The target is a DUF6922 domain-containing protein from Chitinophagaceae.

Target sequence: MVPNLDKGLFWDWRYDEVDWQKTYRSVIERVLERGTKQEWEEIIRFYGMPKIVTALKDEIKFLPDYIIEEVSSYFNIRKEEMACFIRKQSRKGQWI

Starting minibinder sequence: NPNPPSPAERDLLEDLAYIERQIAETEREFRRSKGRDRRRHEADVLRQLYAYRAQLRALIAAQ

Co-folded model of the target and the binder:
């Protein structure tokens, strides 16, 4: 199975050699940062909501602030539950 | 700044480096894009990335 995503999102990958199940974290990151909302729906269809939520909570360590806001609203996940937000808050604590 | 970056400045520089890569990749996508709707979307993505880069640069300058 191959997700219906614009090949241009993955121009730097060997597209025909991609293991879409093993690379799910990188695929999700790229789509959330640079994909259309239709492509957001496609990764939900392809991976399932539980895998995306787990990746957001535990695995994805960086997203731009404006994407964090959009993701939090779209997926109904509190920012404080997301790994990338927790990482940013830990940095602030280091400055004190 | 002649001194080594503080931990805070180093973290911001890493974030900036990440955002610079995203900009370069999205600019490539824009140049390669076919279709008006996809190009418009990518232009919107670039606008947001450029604004975020400006924010990071301002924070780094304030260190």
């Amino acid at each position: 199975m191959v997700p219906n995503l614009d090949k241009g999102l993955f121009w730097d990958w060997r597209y025909d050699e991609v293991d879409w199940q093993k690379t799910y974290r990188s695929v999700i990151e790229r789509v959330l940062e640079r994909g259309t909302k239709q492509e957001w729906e496609e990764i939900i269809r392809f991976y399932g909501m539980p895998k995306i939520v787990t990746a957001l909570k535990d695995e994805i360590k960086f997203l731009p602030d404006y994407i964090i806001e959009e993701v939090s609203s779209y997926f109904n996940i509190r920012k404080e539950e997301m790994a990338c937000f927790i990482r940013k808050q830990s940095r602030k604590g280091q400055w004190i | 700044n002649p001194n080594p970056p503080s931990p805070a400045e180093r973290d911001l520089l890493e974030d900036l480096a990440y955002i610079e890569r995203q900009i370069a990749e999205t600019e490539r996508e824009f140049r390669r894009s076919k279709g008006r709707d996809r190009r418009r979307h990518e232009a919107d993505v670039l606008r947001q990335l450029y604004a975020y880069r400006a924010q990071l640069r301002a924070l780094i300058a304030a260190q």

All structures and binding effects described here come from computational prediction rather than measurement.

The first variant carries Y52F. In the starting design, which serves as the parent, Tyr52 of the binder's second helix lies against target Pro64, Asp65 and Tyr66 and forms a hydrogen bond with target Lys88. With Y52F, the binder may well bind the target less avidly, and the parent is kept. No reliable binding geometry emerges for the variant. Phenylalanine preserves the ring and lacks only the hydroxyl group, which suggests that this polar tip matters.

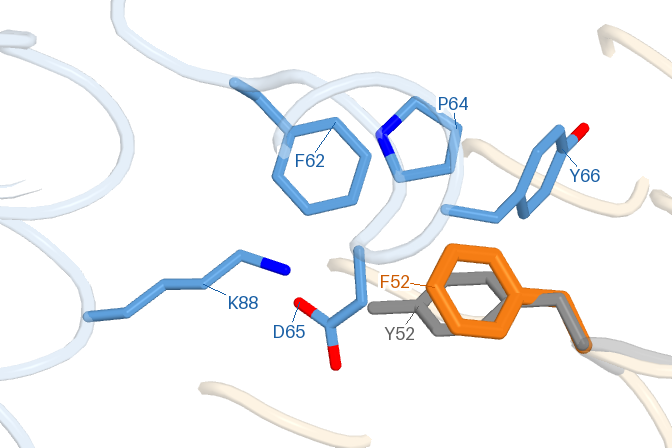
Y52F overlaid on the parent's pose, with the old side chain in gray, the new one in orange, and target Phe62, Pro64, Asp65, Tyr66 and Lys88 in blue. These views use one predicted model apiece and draw its polar contacts as dashes; a bond that most other predictions lack is treated as absent in the text.

D11Q alters the binder's first helix, where Asp11 rests against target Arg91. The predicted effect on binding is negative, so the mutation is dropped. The variant cannot be placed on the target with confidence. Glutamine removes a negative charge beside an arginine while remaining polar, and it may offer nothing in exchange.

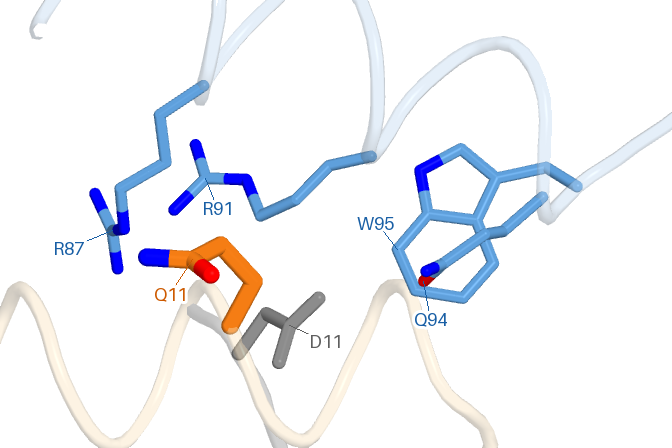
D11Q overlaid on the parent's pose, with target Arg87, Arg91, Gln94 and Trp95.

One turn earlier in that helix, A8P replaces an alanine that just grazes target Trp95. Given A8P, the variant is expected to fall short of the parent in binding the target, and Ala8 stays. The new contacts are uncertain. Proline restricts the backbone and has no amide hydrogen, so it could disturb the beginning of the helix.

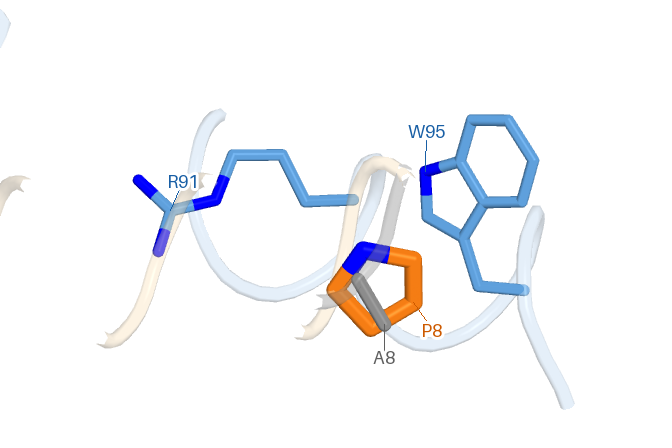
A8P with target Arg91 and Trp95.

Q48F puts an aromatic ring on the binder's second helix, where Gln48 leans against target Tyr66. In the prediction, Q48F seems to diminish affinity, and it is set aside. Although two neighboring rings can stack, no dependable arrangement is obtained here. The site may lack the room or the geometry for a rigid, nonpolar side chain.

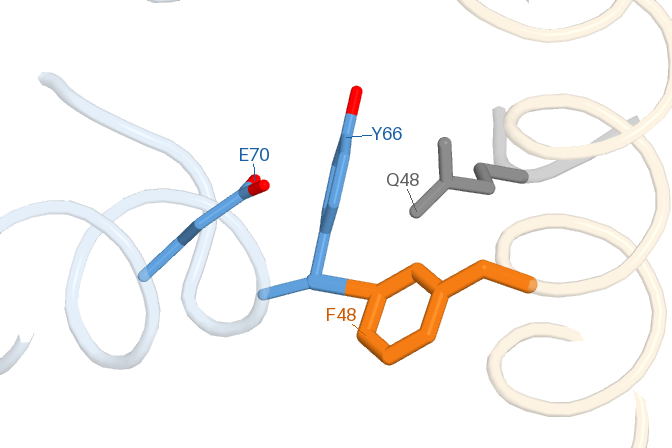
Q48F with target Tyr66 and Glu70.

D15S shortens Asp15 of the first helix, which touches target Phe62 and forms salt bridges with target Arg87 and Arg91. When this variant is set against the parent, its computed binding is inferior, so Asp15 remains. Its position on the target is unresolved. Serine has no charge with which to pair with the arginines, a likely cause of the decline.

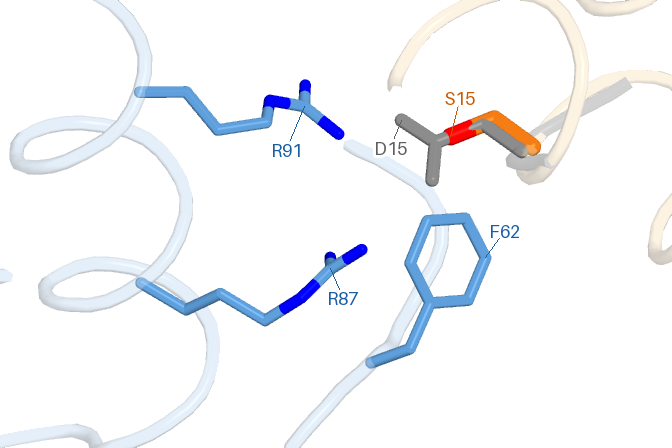
D15S overlaid on the parent's pose, with target Phe62, Arg87 and Arg91.

A8R returns to binder Ala8 and its glancing contact with target Trp95. Carrying A8R, the binder is predicted to be impaired relative to the parent, which is retained. There is no trustworthy complex to inspect, but a long, positive side chain may be unwelcome near target Lys92. Taken with A8P, the result suggests that a small, helix-favoring residue suits this position.

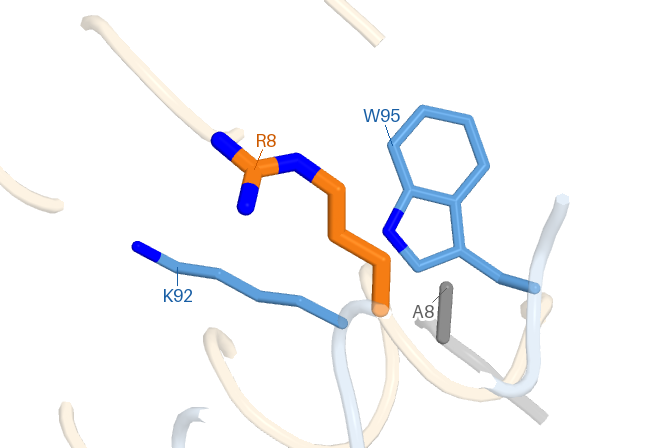
A8R with target Lys92 and Trp95.

E25M removes a charge from the first helix. Binder Glu25 contacts target Trp11 and forms a salt bridge with target Arg34, while also lying near the like charge of target Asp12. With E25M, the modelled binder may well hold the target less avidly, and Glu25 is kept. The methionine's contacts cannot be assigned. The salt bridge is probably worth more than any relief from repulsion or added hydrophobic surface.

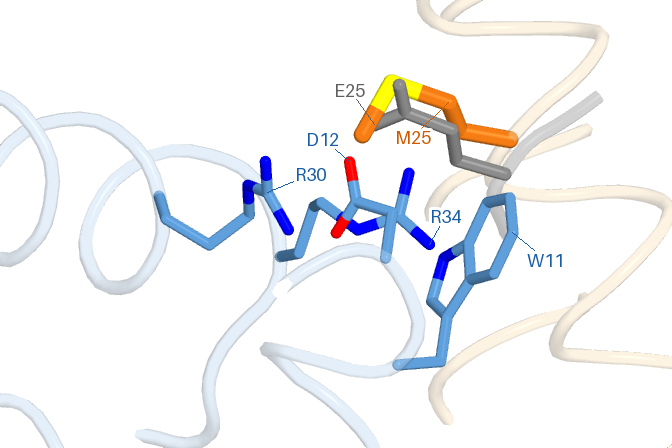
E25M with target Trp11, Asp12, Arg30 and Arg34.

I19Y enlarges Ile19, a first-helix residue nestled against target Phe62 and Pro64. The computed effect on binding is negative, and the parent stands. No convincing bound arrangement is found. Tyrosine is longer, flatter and more polar than isoleucine, and its shape may fit this spot poorly.

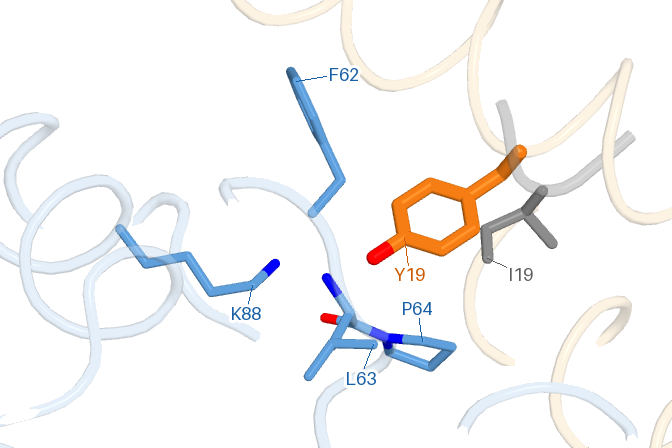
I19Y with target Phe62, Leu63, Pro64 and Lys88.

Q48M exchanges binder Gln48, the neighbor of target Tyr66, for a flexible side chain of similar length. Given Q48M, the variant is expected to trail the parent in binding, so it is not carried forward. Its placement is also uncertain. Since both methionine and phenylalanine lose ground, bulk alone is an unlikely explanation, and the polar amide of glutamine may be what this position favors.

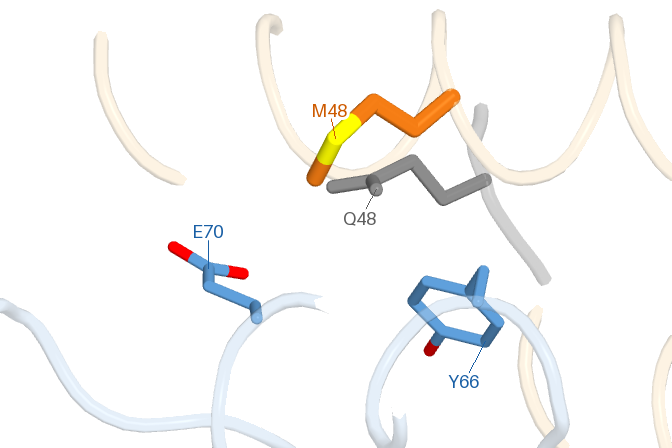
Q48M with target Tyr66 and Glu70.

D11V puts a small, branched hydrophobic residue in place of binder Asp11, beside target Arg91. D11V seems to enhance predicted affinity greatly, and this variant becomes the parent. Val11 sits against target Lys88, Arg91 and Lys92. Elsewhere, binder Pro7 gains contact with target Lys92, and binder Asp15 trades its salt bridge to target Arg91 for one to Lys88, although it also comes near the like charge of target Asp65. Lysine and arginine carry their charges on long hydrocarbon stems, which can make a good surface for valine. Because glutamine also removed the charge and fared worse than aspartate, the gain probably reflects compact nonpolar packing.

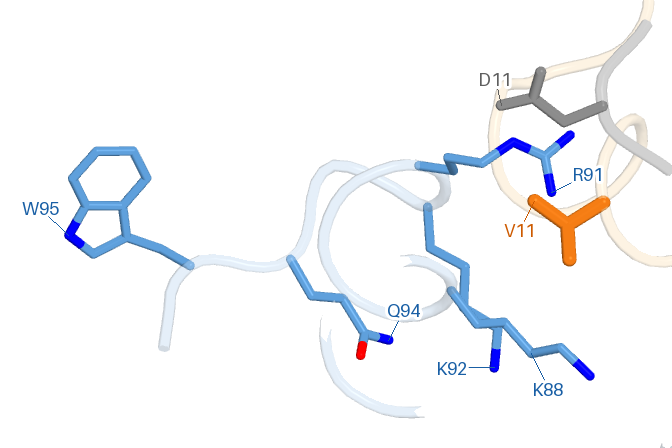
D11V with target Lys88, Arg91, Lys92, Gln94 and Trp95.

Y52N is made in this new parent, where binder Tyr52 lies along target Asp65 and Tyr66 and hydrogen-bonds to both the backbone and the side chain of Asp65. Set against the parent, the variant is far inferior in predicted binding and is discarded. It has no well-defined position on the target. Asparagine can form hydrogen bonds but is much shorter than tyrosine. Together with Y52F, this suggests that the site needs both the ring and the hydroxyl held at its far end.

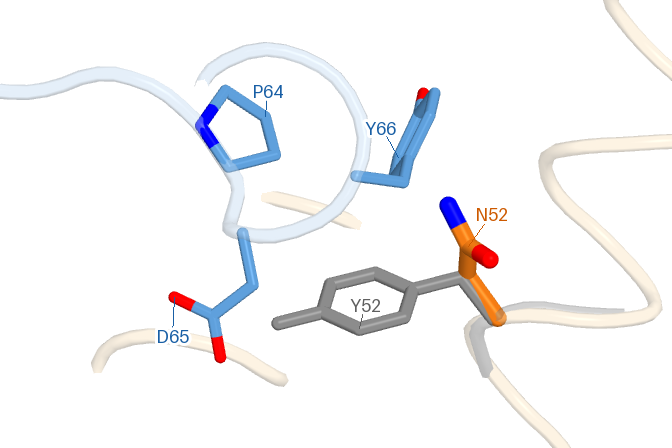
Y52N overlaid on the parent's pose, with target Pro64, Asp65 and Tyr66.

I19L replaces binder Ile19, now touching target Pro64, with its isomer. Carrying I19L, the binder is expected to be severely impaired in binding, so isoleucine stays. No reliable complex is obtained, and the parent's modest contact does not explain so large an effect. With tyrosine also disfavored, the particular branched shape of isoleucine may matter more than hydrophobicity alone.

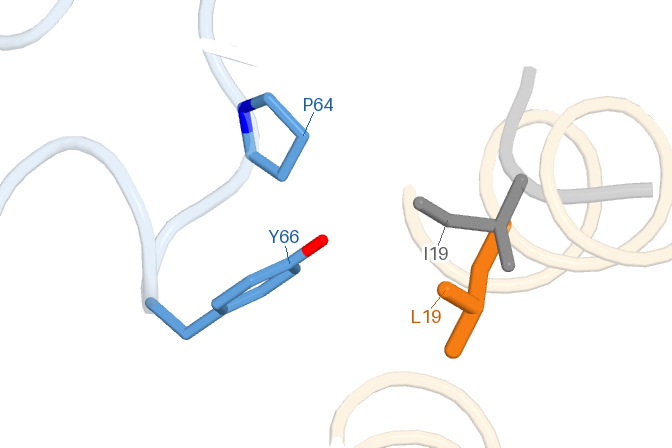
I19L with target Pro64 and Tyr66.

R38L changes the binder's second helix, where Arg38 rests on target Asp6 and forms salt bridges with both that residue and target Glu39. With R38L, the prediction is that the binder may well bind far less avidly, and the parent is kept. The variant's contacts remain undetermined. Leucine has neither the reach nor the charge of arginine, so an electrostatic anchor to this acidic patch is presumably lost.

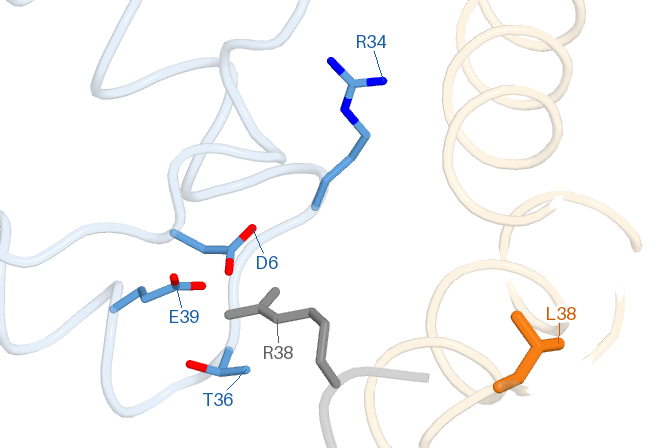
R38L overlaid on the parent's pose, with target Asp6, Arg34, Thr36 and Glu39.

R28T shortens Arg28 of the first helix, which lies against Trp11 in a target loop. The predicted effect on binding is positive, making D11V+R28T the parent. Thr28 keeps the contact with Trp11, and binder Arg32 now meets the same tryptophan, while binder Tyr52 loses its hydrogen bond to the backbone of target Asp65. The smaller side chain may let the tryptophan settle against successive turns of the helix.

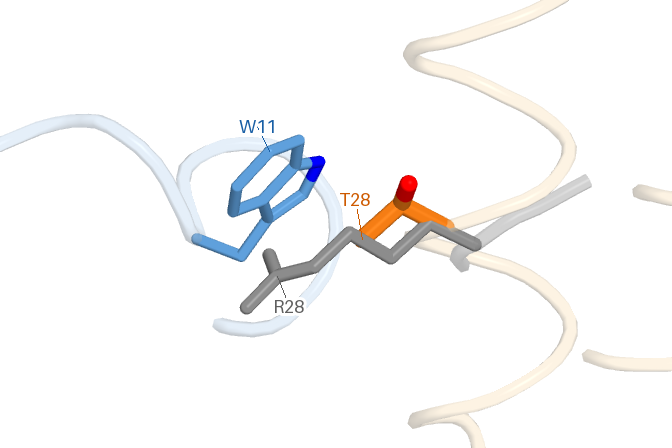
R28T with target Trp11.

L49M alters Leu49 of the second helix, which only brushes target Tyr66. Given L49M, the variant is expected to surpass the parent in binding by a wide margin, and D11V+R28T+L49M takes its place. Met49 makes only light contact with target Glu33, Arg34 and Tyr66. Binder Tyr52 regains its hydrogen bond to the backbone of target Asp65, whereas packing is lost between binder Ile19 and target Pro64 and between binder Glu25 and target Trp11. These changes do not readily account for the size of the gain. Flexible, unbranched methionine may allow the helices to seat more comfortably.

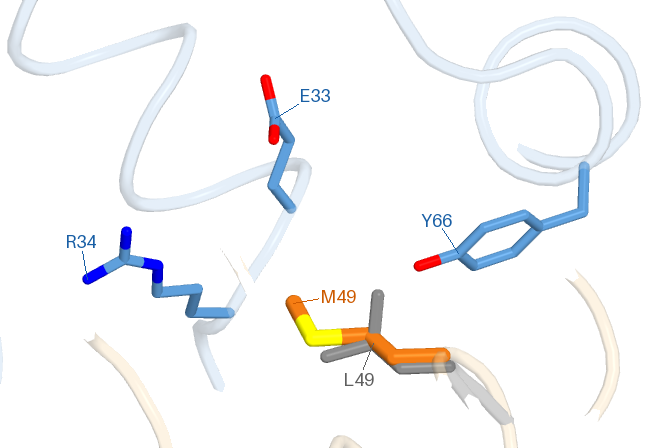
L49M with target Glu33, Arg34 and Tyr66.

T26W introduces a large ring system into the first helix, where Thr26 forms a hydrogen bond with target Arg34. T26W seems to diminish computed affinity sharply, and Thr26 is retained. The variant cannot be positioned with any certainty. Tryptophan removes the hydroxyl and probably crowds the binder residues gathered around that arginine.

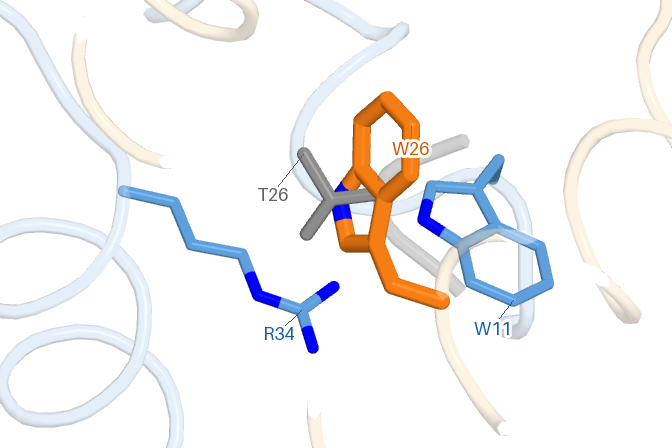
T26W with target Trp11 and Arg34.

The best design of the series is D11V+R28T+L49M. It has a confidently modelled interface and is predicted to bind far better than the starting design.

Its sequence is: NPNPPSPAERVLLEDLAYIERQIAETETEFRRSKGRDRRRHEADVLRQMYAYRAQLRALIAAQ

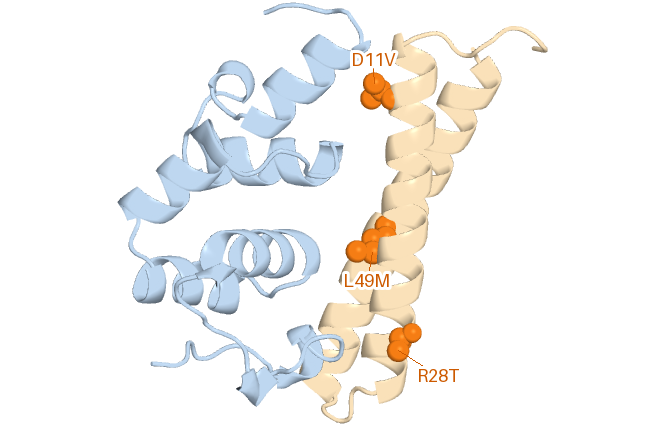
The final complex, with the target in pale blue, the binder in pale orange and the side chains changed by D11V+R28T+L49M as orange spheres.

For this target, the predictions favor a binder that combines matched charges and hydrogen bonds with a few well-fitted nonpolar side chains. Target Arg34 is a focus of the interface, forming salt bridges with binder Glu25 and Glu29 and hydrogen bonds with binder Gln22 and Thr26, with Val45 alongside. Nearby, binder His41 bonds to the backbone of target Arg34 and Gly35, and binder Tyr18 bonds to target Glu33 while covering Phe62 and Pro64. Of these binder positions, only 25 and 26 are varied here, so the roles of the others rest on the modelled structure.

Elsewhere on the binder, the predictions favor arginine at 38 for target Asp6 and Glu39, aspartate at 15 for the basic patch around target Lys88, and tyrosine at 52 for target Asp65 and Tyr66. They prefer compact valine at 11 against the target's lysine and arginine stems, short threonine at 28 beside target Trp11, and flexible methionine at 49. Binder Ala8, Ile19 and Gln48 each outrank both alternatives tried. The changes to avoid, on this computed evidence, are removing the charges at 15, 25 or 38, stripping the hydroxyl or ring from 52, making 48 hydrophobic, reshaping 19, and putting proline or arginine at 8, glutamine at 11 or a bulky ring at 26.